# Redesigning a three-helix minibinder against a Spirurina protein-tyrosine-phosphatase

The target was a protein-tyrosine-phosphatase from Spirurina.

Target sequence: MFAPKLYDVSEVRPYLYLSGFGCITEKKLRDLGITHIIDATNLPNNPHYEGIEYLHIMVDDSLTANLIPHFGNAAQFIRNAQKKSGKALIYCAAGISRSSSLCIMSLVLNEGLSLREAYYDVLDKRPFISPNMTFWRQMIEYECKERGQNTVELLRGMARPIPDVYIKKVKSNVIVAMDKTKQMS

Starting binder sequence: MSLIEKMIEKIKKITSLEELEIGIALLIQVAINYGDFKDDRELLQAIDKIYDLEDEVEEKILKNQ

Backbone model:
């Protein structure tokens, strides 16, 4: 098992939280003051708690799934939570692909960030997010169509397209036990 | 054994699809931030191999269900 904090809720903004489903309890939701939830698990029977408003996005985490029709209404749902001085939580099964993609695009749409900036902002708060390649393509397409921007490129030359944001030269302290690798050039 | 090699050995033993997704995402970020790769092409090749590992382990998990 990896570090326990990886199974917890990530605060991306004071109004916006991101997680997998497994760490969610009514107590956690009340303690954080969550008022709005986007459930991106594609599971119809997850518990819903009184006093919390829900948006259910029924999309699986597959290469044939389509998030494009959901980016706009997910962003609007989060914006509505902000207007009510509430807090939104986006979750999917692991908090890595579906929910992270929705979270990233909400920052693009609601805060005016580029896709590249939004990815790094979310990664900073949840350092293991990994949208699947279909969702990367969809986010890139959406940014281009809606904003006239192309700030992330899918690199070719490998068996799979890989987003250029994965090619970093800057080292970071993701895990303390990794200190001896952070001075590599 | 390097951290990356240790993580690969842990990932090979994972029996849950959710845990696999987390482990692969972590390994990709470790490779990006702490990998000792000669250039960007070696990093891209490493990431591609990490996805191959994900496919292998996923297949094992689905077979055992």
């Amino acid at each position: 098992m990896f570090a326990p904090k990886l199974y917890d809720v990530s605060e991306v903004r004071p109004y916006l939280y991101l997680s997998g489903f497994g760490c969610i309890t009514e107590k956690k939701l009340r303690d954080l003051g969550i008022t709005h939830i986007i459930d991106a698990t594609n599971l119809p029977n997850n518990p819903h708690y009184e006093g919390i408003e829900y948006l259910h996005i029924m999309v699986d985490d597959s290469l044939t799934a389509n998030l494009i029709p959901h980016f706009g209404n997910a962003a609007q749902f989060i914006r509505n939570a902000q207007k009510k001085s509430g807090k939104a939580l986006i979750y999917c099964a692991a908090g890595i692909s579906r929910s992270s993609s929705l979270c990233i695009m909400s920052l693009v749409l609601n805060e005016g960030l580029s896709l590249r900036e939004a990815y790094y902002d979310v990664l900073d708060k949840r350092p293991f997010i990994s949208p699947n390649m279909t969702f990367w393509r969809q986010m890139i397409e959406y940014e281009c169509k809606e904003r006239g921007q192309n700030t992330v490129e899918l690199l070719r030359g490998m068996a799979r397209p890989i987003p250029d944001v994965y090619i970093k030269k800057v080292k970071s302290n993701v895990i303390v036990a990794m200190d001896k690798t952070k001075q590599m050039s | 054994m390097s951290l990356i090699e240790k993580m690969i050995e842990k990932i090979k033993k994972i029996t849950s699809l959710e845990e696999l997704e987390i482990g692969i995402a972590l390994l990709i970020q470790v490779a990006i931030n702490y990998g000792d790769f000669k250039d960007d092409r070696e990093l891209l090749q490493a990431i591609d191999k990490i996805y191959d590992l994900e496919d292998e382990v996923e297949e094992k998990i689905l077979k055992n269900q």

The structures described here, and every stated effect on binding, came from prediction models and not from laboratory measurement.

## The middle of helix 2

The first step combined two replacements in the binder's second helix, Leu26→Tyr and Gln29→Lys. Together they were expected to reduce affinity greatly, so the starting design remained the running best. Leu26 had packed against the target's Phe2, Leu6 and Phe128, while Gln29 had hydrogen-bonded to the target's Tyr119. With both changed, the model could no longer place the binder confidently, so no new contacts could be read. Tyr is bulkier and more polar than Leu, which may have suited this greasy spot poorly, but the pair was not separated.

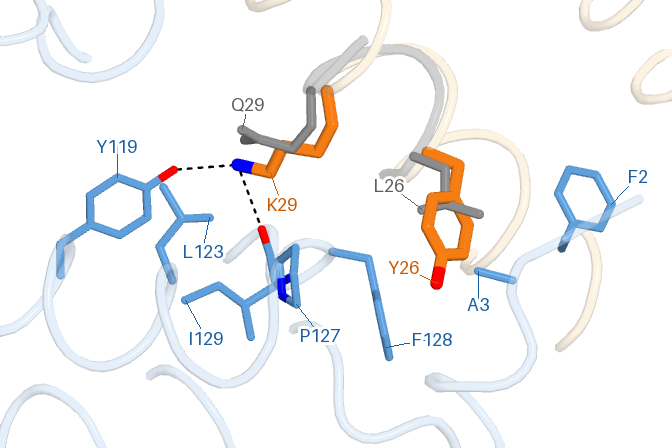
Close-up of Leu26→Tyr and Gln29→Lys near target residues Phe2, Tyr119, Leu123 and Phe128, with the old side chains gray, the new ones orange and the target's residues blue. Dashes in these pictures mark polar contacts in a single prediction; some don't hold up in repeat predictions, and the text doesn't count them.

The next step paired Glu21→Ala with Val30→Ser, also in helix 2. Predicted binding was much weaker, and neither replacement was kept. Glu21 had packed on the target's Ile96 while sitting close to Asp61, a residue of like charge. Ala21 removed that clash of charges but had only slight contact with Ile96. Ser30 lost Val30's contact with Met178, the whole pose shifted, and the binder's Asp48 no longer touched Met158. The small Ala side chain probably left too little surface against Ile96, though Ser30 may share the blame.

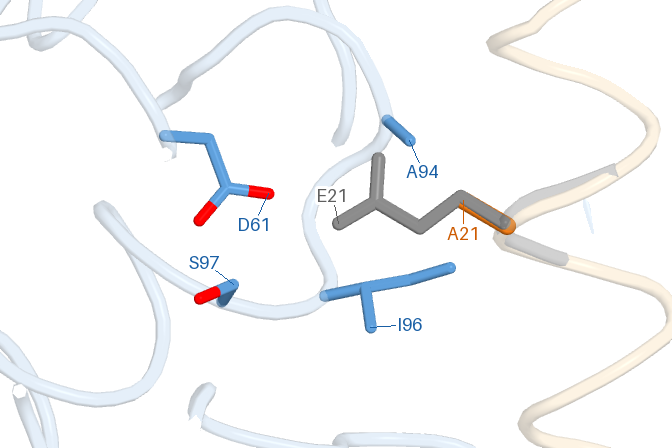
Close-up of Glu21→Ala near target residues Asp61, Ala94, Ile96 and Ser97.

## Val30 and the start of helix 3

Val30→Phe was then tried with Asp40→Glu, the latter in helix 3. The predicted effect was negative, and the running best stood. Phe30 made no lasting contact with the target, whereas Val30 had packed on Met178. Glu40 kept both the negative charge of Asp40 and its packing against the target's Ile167. The contacts therefore do not clearly explain the loss.

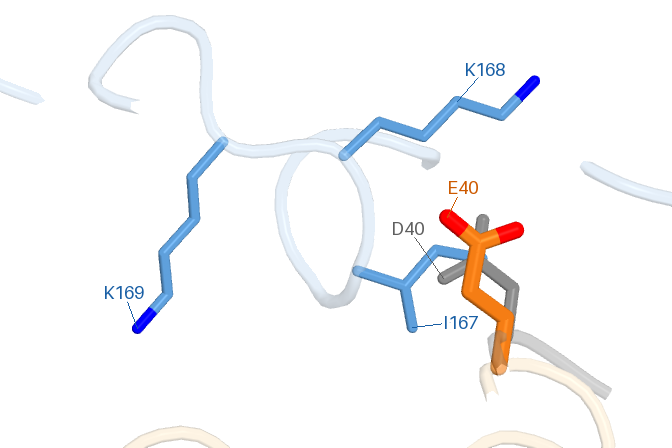
Close-up of Asp40→Glu near target residues Ile167, Lys168 and Lys169.

The same two positions were changed again, this time with Val30→Ile and Asp40→Trp. This pair, too, was predicted to bind more weakly than the running best and was set aside. Ile30 again failed to hold Met178, and Trp40 left Ile167 to pack on Val174. The pose moved: the binder's Met7 and Ile14 gained contact with Phe2, but Leu44 lost Leu155. The bulk of Trp may have been hard to accommodate without disturbing its neighbours.

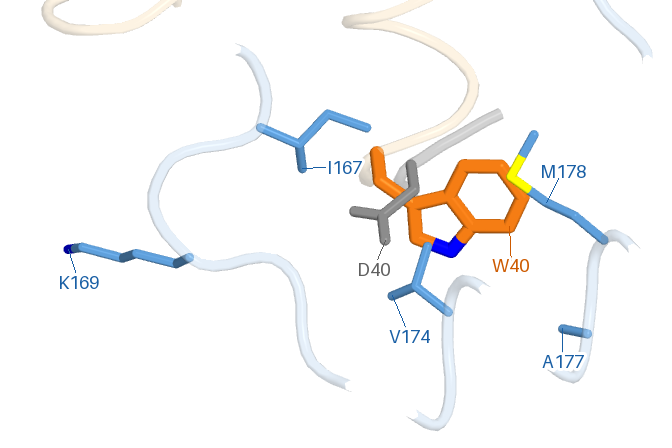
Close-up of Asp40→Trp near target residues Ile167, Lys169, Val174 and Met178.

## Facing Asp61 and Ile96

Position 21 was revisited with Glu21→Gln, alongside Ala46→Met in helix 3. Predicted binding was stronger, and both replacements were carried forward in a new running best. Gln21 still packed on the target's Ile96 and now formed a hydrogen bond to Asp61. Gln is close to Glu in size but uncharged, so it probably relieved the repulsion without giving up the packing. Met46, like Ala46, made no lasting contact with the target, so any contribution from it is not visible in the interface. Asp48 lost its packing on Met158.

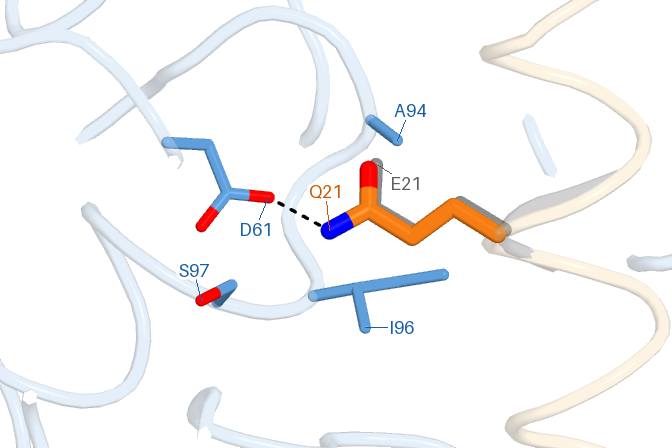
Close-up of Glu21→Gln near target residues Asp61, Ala94, Ile96 and Ser97.

One turn along and further down the same helix, Ile22→Leu was combined with Ile32→Tyr. The pair was expected to lower affinity sharply, and the running best was unchanged. Ile22 had packed on the target's Ala94 and Ile96, and Ile32 on Tyr166 and Lys168. The altered binder had no reliable predicted position, so its contacts cannot show which replacement mattered. Tyr is larger than Ile and may not have fitted at position 32.

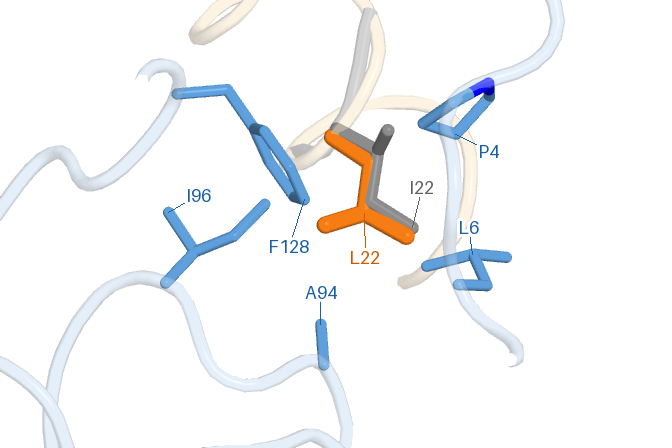
Close-up of Ile22→Leu, with the variant laid onto the earlier design's pose, near target residues Pro4, Leu6, Ala94, Ile96 and Phe128.

## The far end of helix 2

Gln29→Arg and Asn33→Asp came next. The predicted effect was strongly negative, and neither was adopted. Gln29 had made only weak contact around Tyr119, Leu123 and Phe128; Arg29 hydrogen-bonded to Tyr119 and packed on Leu123, an apparent gain. Asn33, however, had hydrogen-bonded to the target's Lys168, and Asp33 held no lasting contact. That is surprising, since opposite charges attract, and the contacts do not fully account for so large a drop.

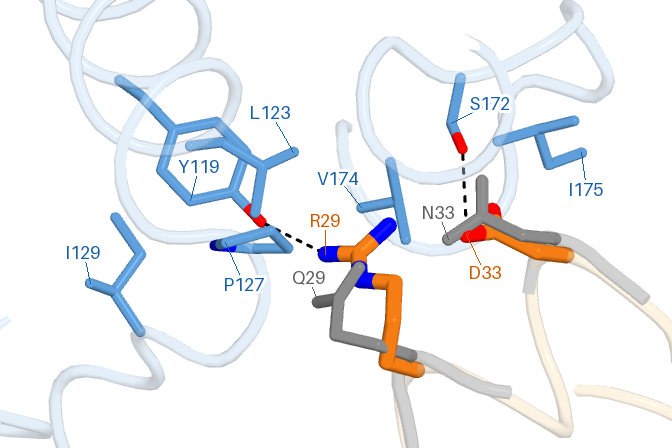
Close-up of Gln29→Arg and Asn33→Asp near target residues Tyr119, Leu123, Ser172 and Val174.

Position 33 was tested again as Asn33→Ser, with Lys6→Ala in helix 1. Predicted binding was essentially unchanged, and the running best was retained. Neither Lys6 nor Ala6 made lasting contact with the target. Ser33 gave up the hydrogen bond to Lys168 but packed on Lys171 and hydrogen-bonded to Ser172, including its backbone. Ile22 also gained contact with Phe128. One set of polar contacts seems to have stood in for another.

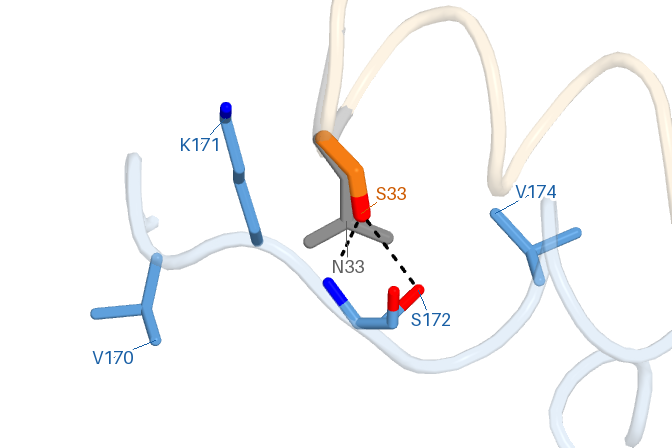
Close-up of Asn33→Ser, with the old binder laid onto the new pose, near target residues Val170, Lys171, Ser172 and Val174.

## From Phe2 to Tyr166

Lys10→Asn, in helix 1, was joined by Ile32→Met. Predicted binding was far weaker, so both were dropped. Lys10 had packed on the target's Phe2, and Asn10 touched nothing steadily. Met32 kept Tyr166 but lost Lys168. Asn offers less hydrocarbon than Lys for packing, which may have contributed, but the two changes cannot be told apart.

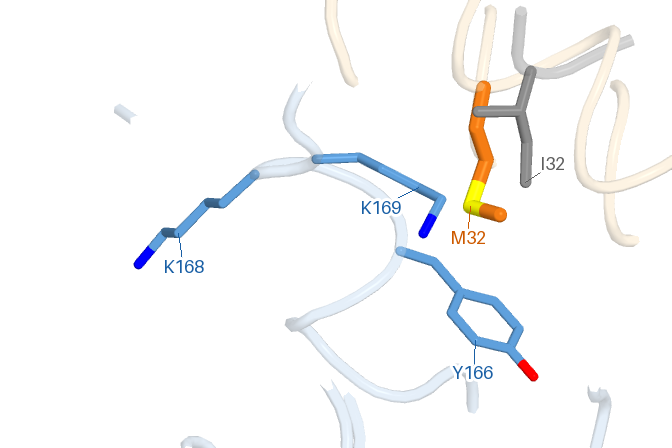
Close-up of Ile32→Met near target residues Tyr166, Lys168 and Lys169.

Leu26→Lys was then paired with Asp55→Thr, near the end of helix 3. A large loss of affinity was expected, and the running best held. Leu26 had packed on Phe128, and Lys26 had no lasting contact. Asp55 had formed a salt bridge with the target's Arg160, which uncharged Thr55 could not make. The pose shifted as well. Placing a charge in a greasy spot and removing one beside Arg160 are both plausible causes.

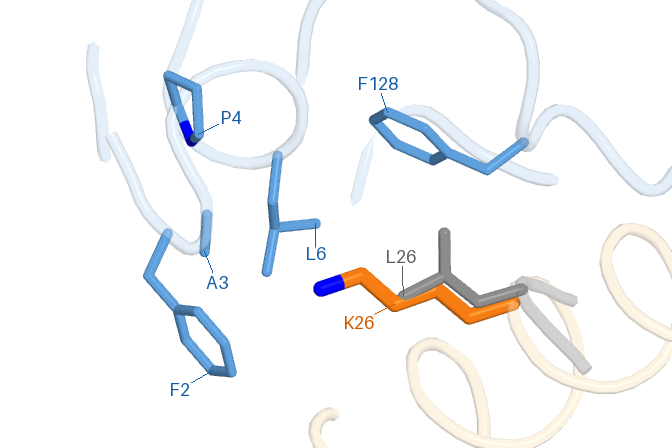
Close-up of Leu26→Lys near target residues Phe2, Ala3, Leu6 and Phe128.

## The first turns of helix 2

Glu18→Ile and Ile22→Val were introduced together. The pair was expected to enhance affinity, and both became part of the running best, joining Gln21 and Met46. Glu18 had packed only on the target's Ala93; Ile18 reached Leu6, Ala93 and Ala94. Val22 kept Ile96, lost Ala94, and gained Phe2, Lys5 and Leu6. A greasy side chain at position 18 probably suits these largely nonpolar neighbours better than a charged one, although the share owed to Val22 is unknown.

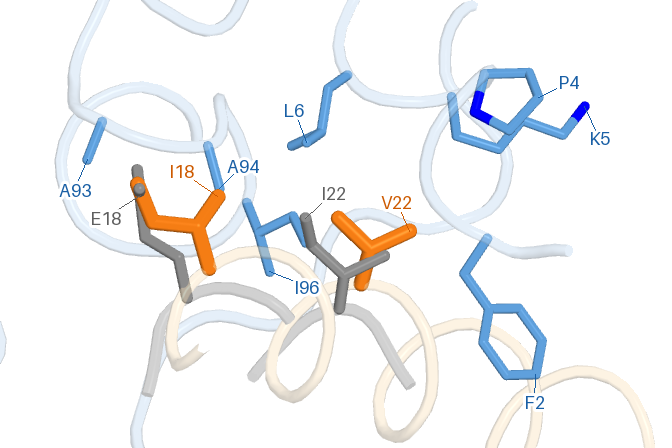
Close-up of Glu18→Ile and Ile22→Val near target residues Phe2, Leu6, Ala93, Ala94 and Ile96.

A further step reversed one of these changes, Val22→Ile, and added Gln29→Arg. The model saw no meaningful difference in binding, and Val22 and Gln29 stayed. Ile22 packed on Tyr7 and Ile96, losing Phe2, Lys5 and Leu6. Arg29 kept the hydrogen bond to Tyr119 and added packing on Leu123, Pro127 and Phe128, while Lys10 gained a hydrogen bond to the backbone of Met1. These gains may have balanced the losses.

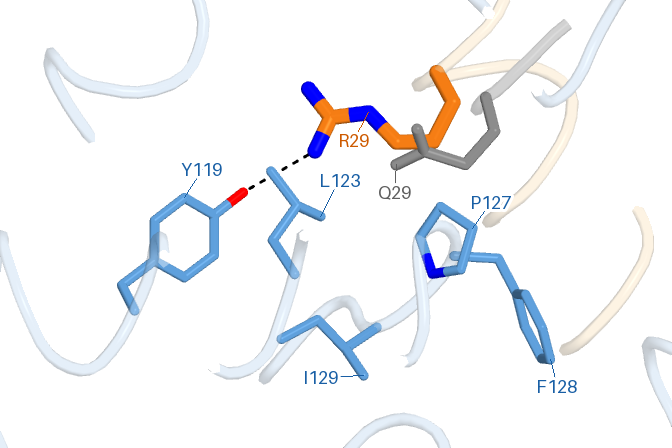
Close-up of Gln29→Arg near target residues Tyr119, Leu123, Pro127 and Phe128.

## Helix 1 and its partners

Ile11→Val in helix 1 and Ile14→Ala in the following loop both trimmed side chains that packed on the target's Phe2. Predicted affinity stayed about level, and the running best was kept. Neither smaller residue held Phe2 steadily. Other binder residues, Val22 among them, also touched Phe2, which may explain why the loss cost so little.

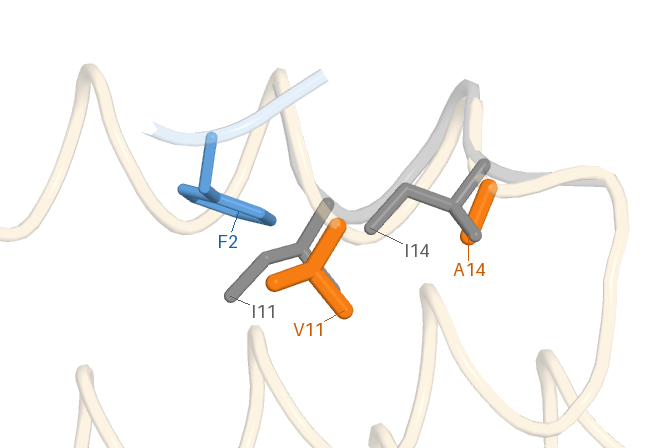
Close-up of Ile11→Val and Ile14→Ala near target residue Phe2.

Lys10→Glu was next combined with Ala25→Val in helix 2. Predicted binding was much weaker, and neither change was retained. Lys10 had packed on Met1, and Ala25 on Ile96 and Phe128. The model found no trustworthy placement for the variant. Glu reverses the charge at position 10, while Val adds bulk at 25; either might have been disruptive.

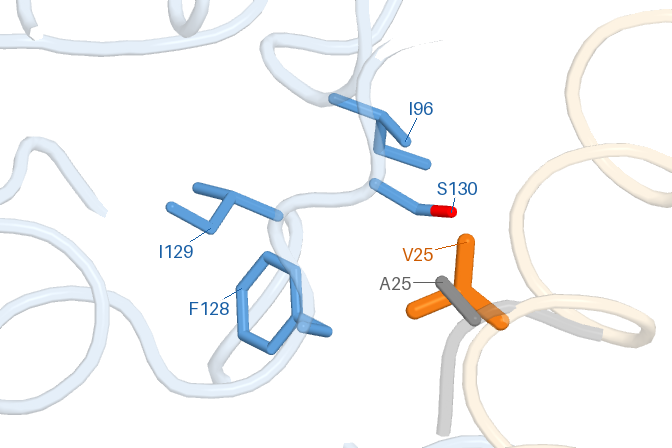
Close-up of Ala25→Val near target residues Ile96, Phe128, Ile129 and Ser130.

Ile11→Asn was paired with Ile47→Leu in helix 3. The predicted effect was again strongly negative, leaving the running best in place. Ile11 had packed on Phe2, and Ile47 on Ile162 and Tyr166; the new complex could not be positioned with confidence. Polar Asn is a poor match for Phe2, but a part played by Leu47 cannot be excluded.

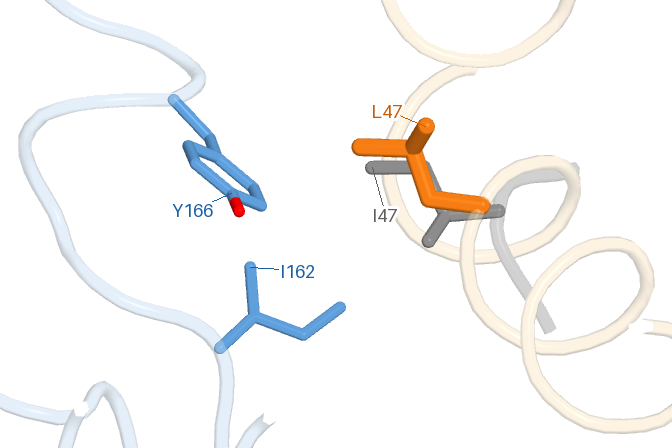
Close-up of Ile47→Leu near target residues Ile162 and Tyr166.

Lys10→Val was tried with Asp48→Asn. Predicted binding was about the same, so Lys10 and Asp48 remained. Val10 still packed on Met1. Asn48 lost the salt bridge with Arg160 but kept the hydrogen bond from its own backbone, and its side chain gained one to the backbone of Arg160 along with packing on Met158. Tyr51 gained Ile162, while Ile18 lost Ala93 and Val22 lost Leu6. The new hydrogen bond may have made up for the missing charge pair.

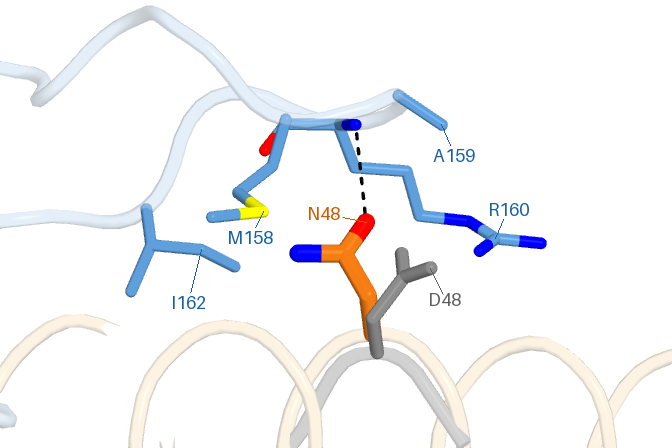
Close-up of Asp48→Asn near target residues Met158, Ala159, Arg160 and Ile162.

## The complete interface

The overall best design carried four replacements relative to the start: Glu18→Ile, Glu21→Gln, Ile22→Val and Ala46→Met. Its predicted binding was stronger than the starting design's, and its interface was modelled with confidence.

Final binder sequence: MSLIEKMIEKIKKITSLIELQVGIALLIQVAINYGDFKDDRELLQMIDKIYDLEDEVEEKILKNQ

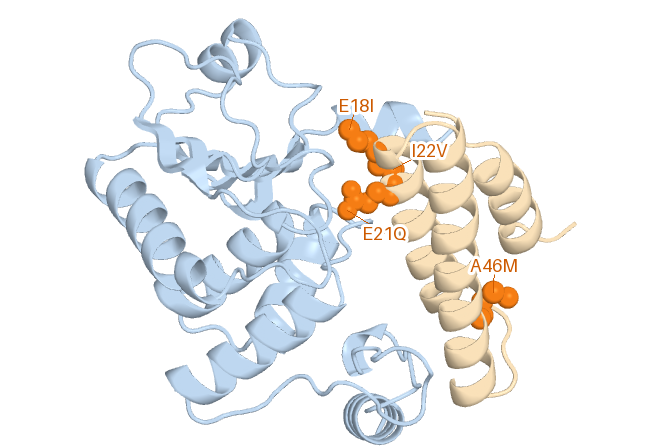
The whole final complex, with the target pale blue, the binder pale orange and the side chains that differ from the start shown as orange spheres.

## What this target wants from a binder

The predictions favored a greasy face on helix 2. Position 18 appeared to want a nonpolar side chain such as Ile beside Leu6, Ala93 and Ala94. Position 22 accepted Val or Ile against Ile96, whereas Leu appeared only in a pair that fared badly. Leu26 is best kept near Phe2 and Phe128, since both pairs that replaced it, with Tyr or with Lys, were predicted to bind far more weakly. Small Ala25 and branched Ile32 are also prudent to keep, though their replacements were never tested alone.

Position 21 needed a side chain that could pack on Ile96 without bringing a negative charge to Asp61. Gln met both needs; Ala lost most of the packing. At position 29, Gln and Arg could both hydrogen-bond to Tyr119, and Arg's outcome depended on its companion change. At position 33, Ser was tolerated in its pair, but Asp came with a large loss.

On helix 3, Asp40, Leu43 and Leu44 lay against Ile167, with Ile47 beside Ile162 and Tyr166. Glu and Trp at position 40 both accompanied weaker predicted binding. Acidic residues at 48, 52 and 55 suited positively charged Arg160, although Asn48 was tolerated when it kept hydrogen bonds there.

Helix 1 was more forgiving. Val was tolerated at positions 10 and 11, and Ala at 14, but Asn or Glu at 10 and Asn at 11 occurred only in pairs with large predicted losses. Val30 is best left alone, with a caveat: its contact with Met178 was absent from the final interface too, so losing that contact cannot by itself explain the poor results there. The benefit of Met46 likewise remains unproven, because it arrived with Gln21 and touched nothing steadily.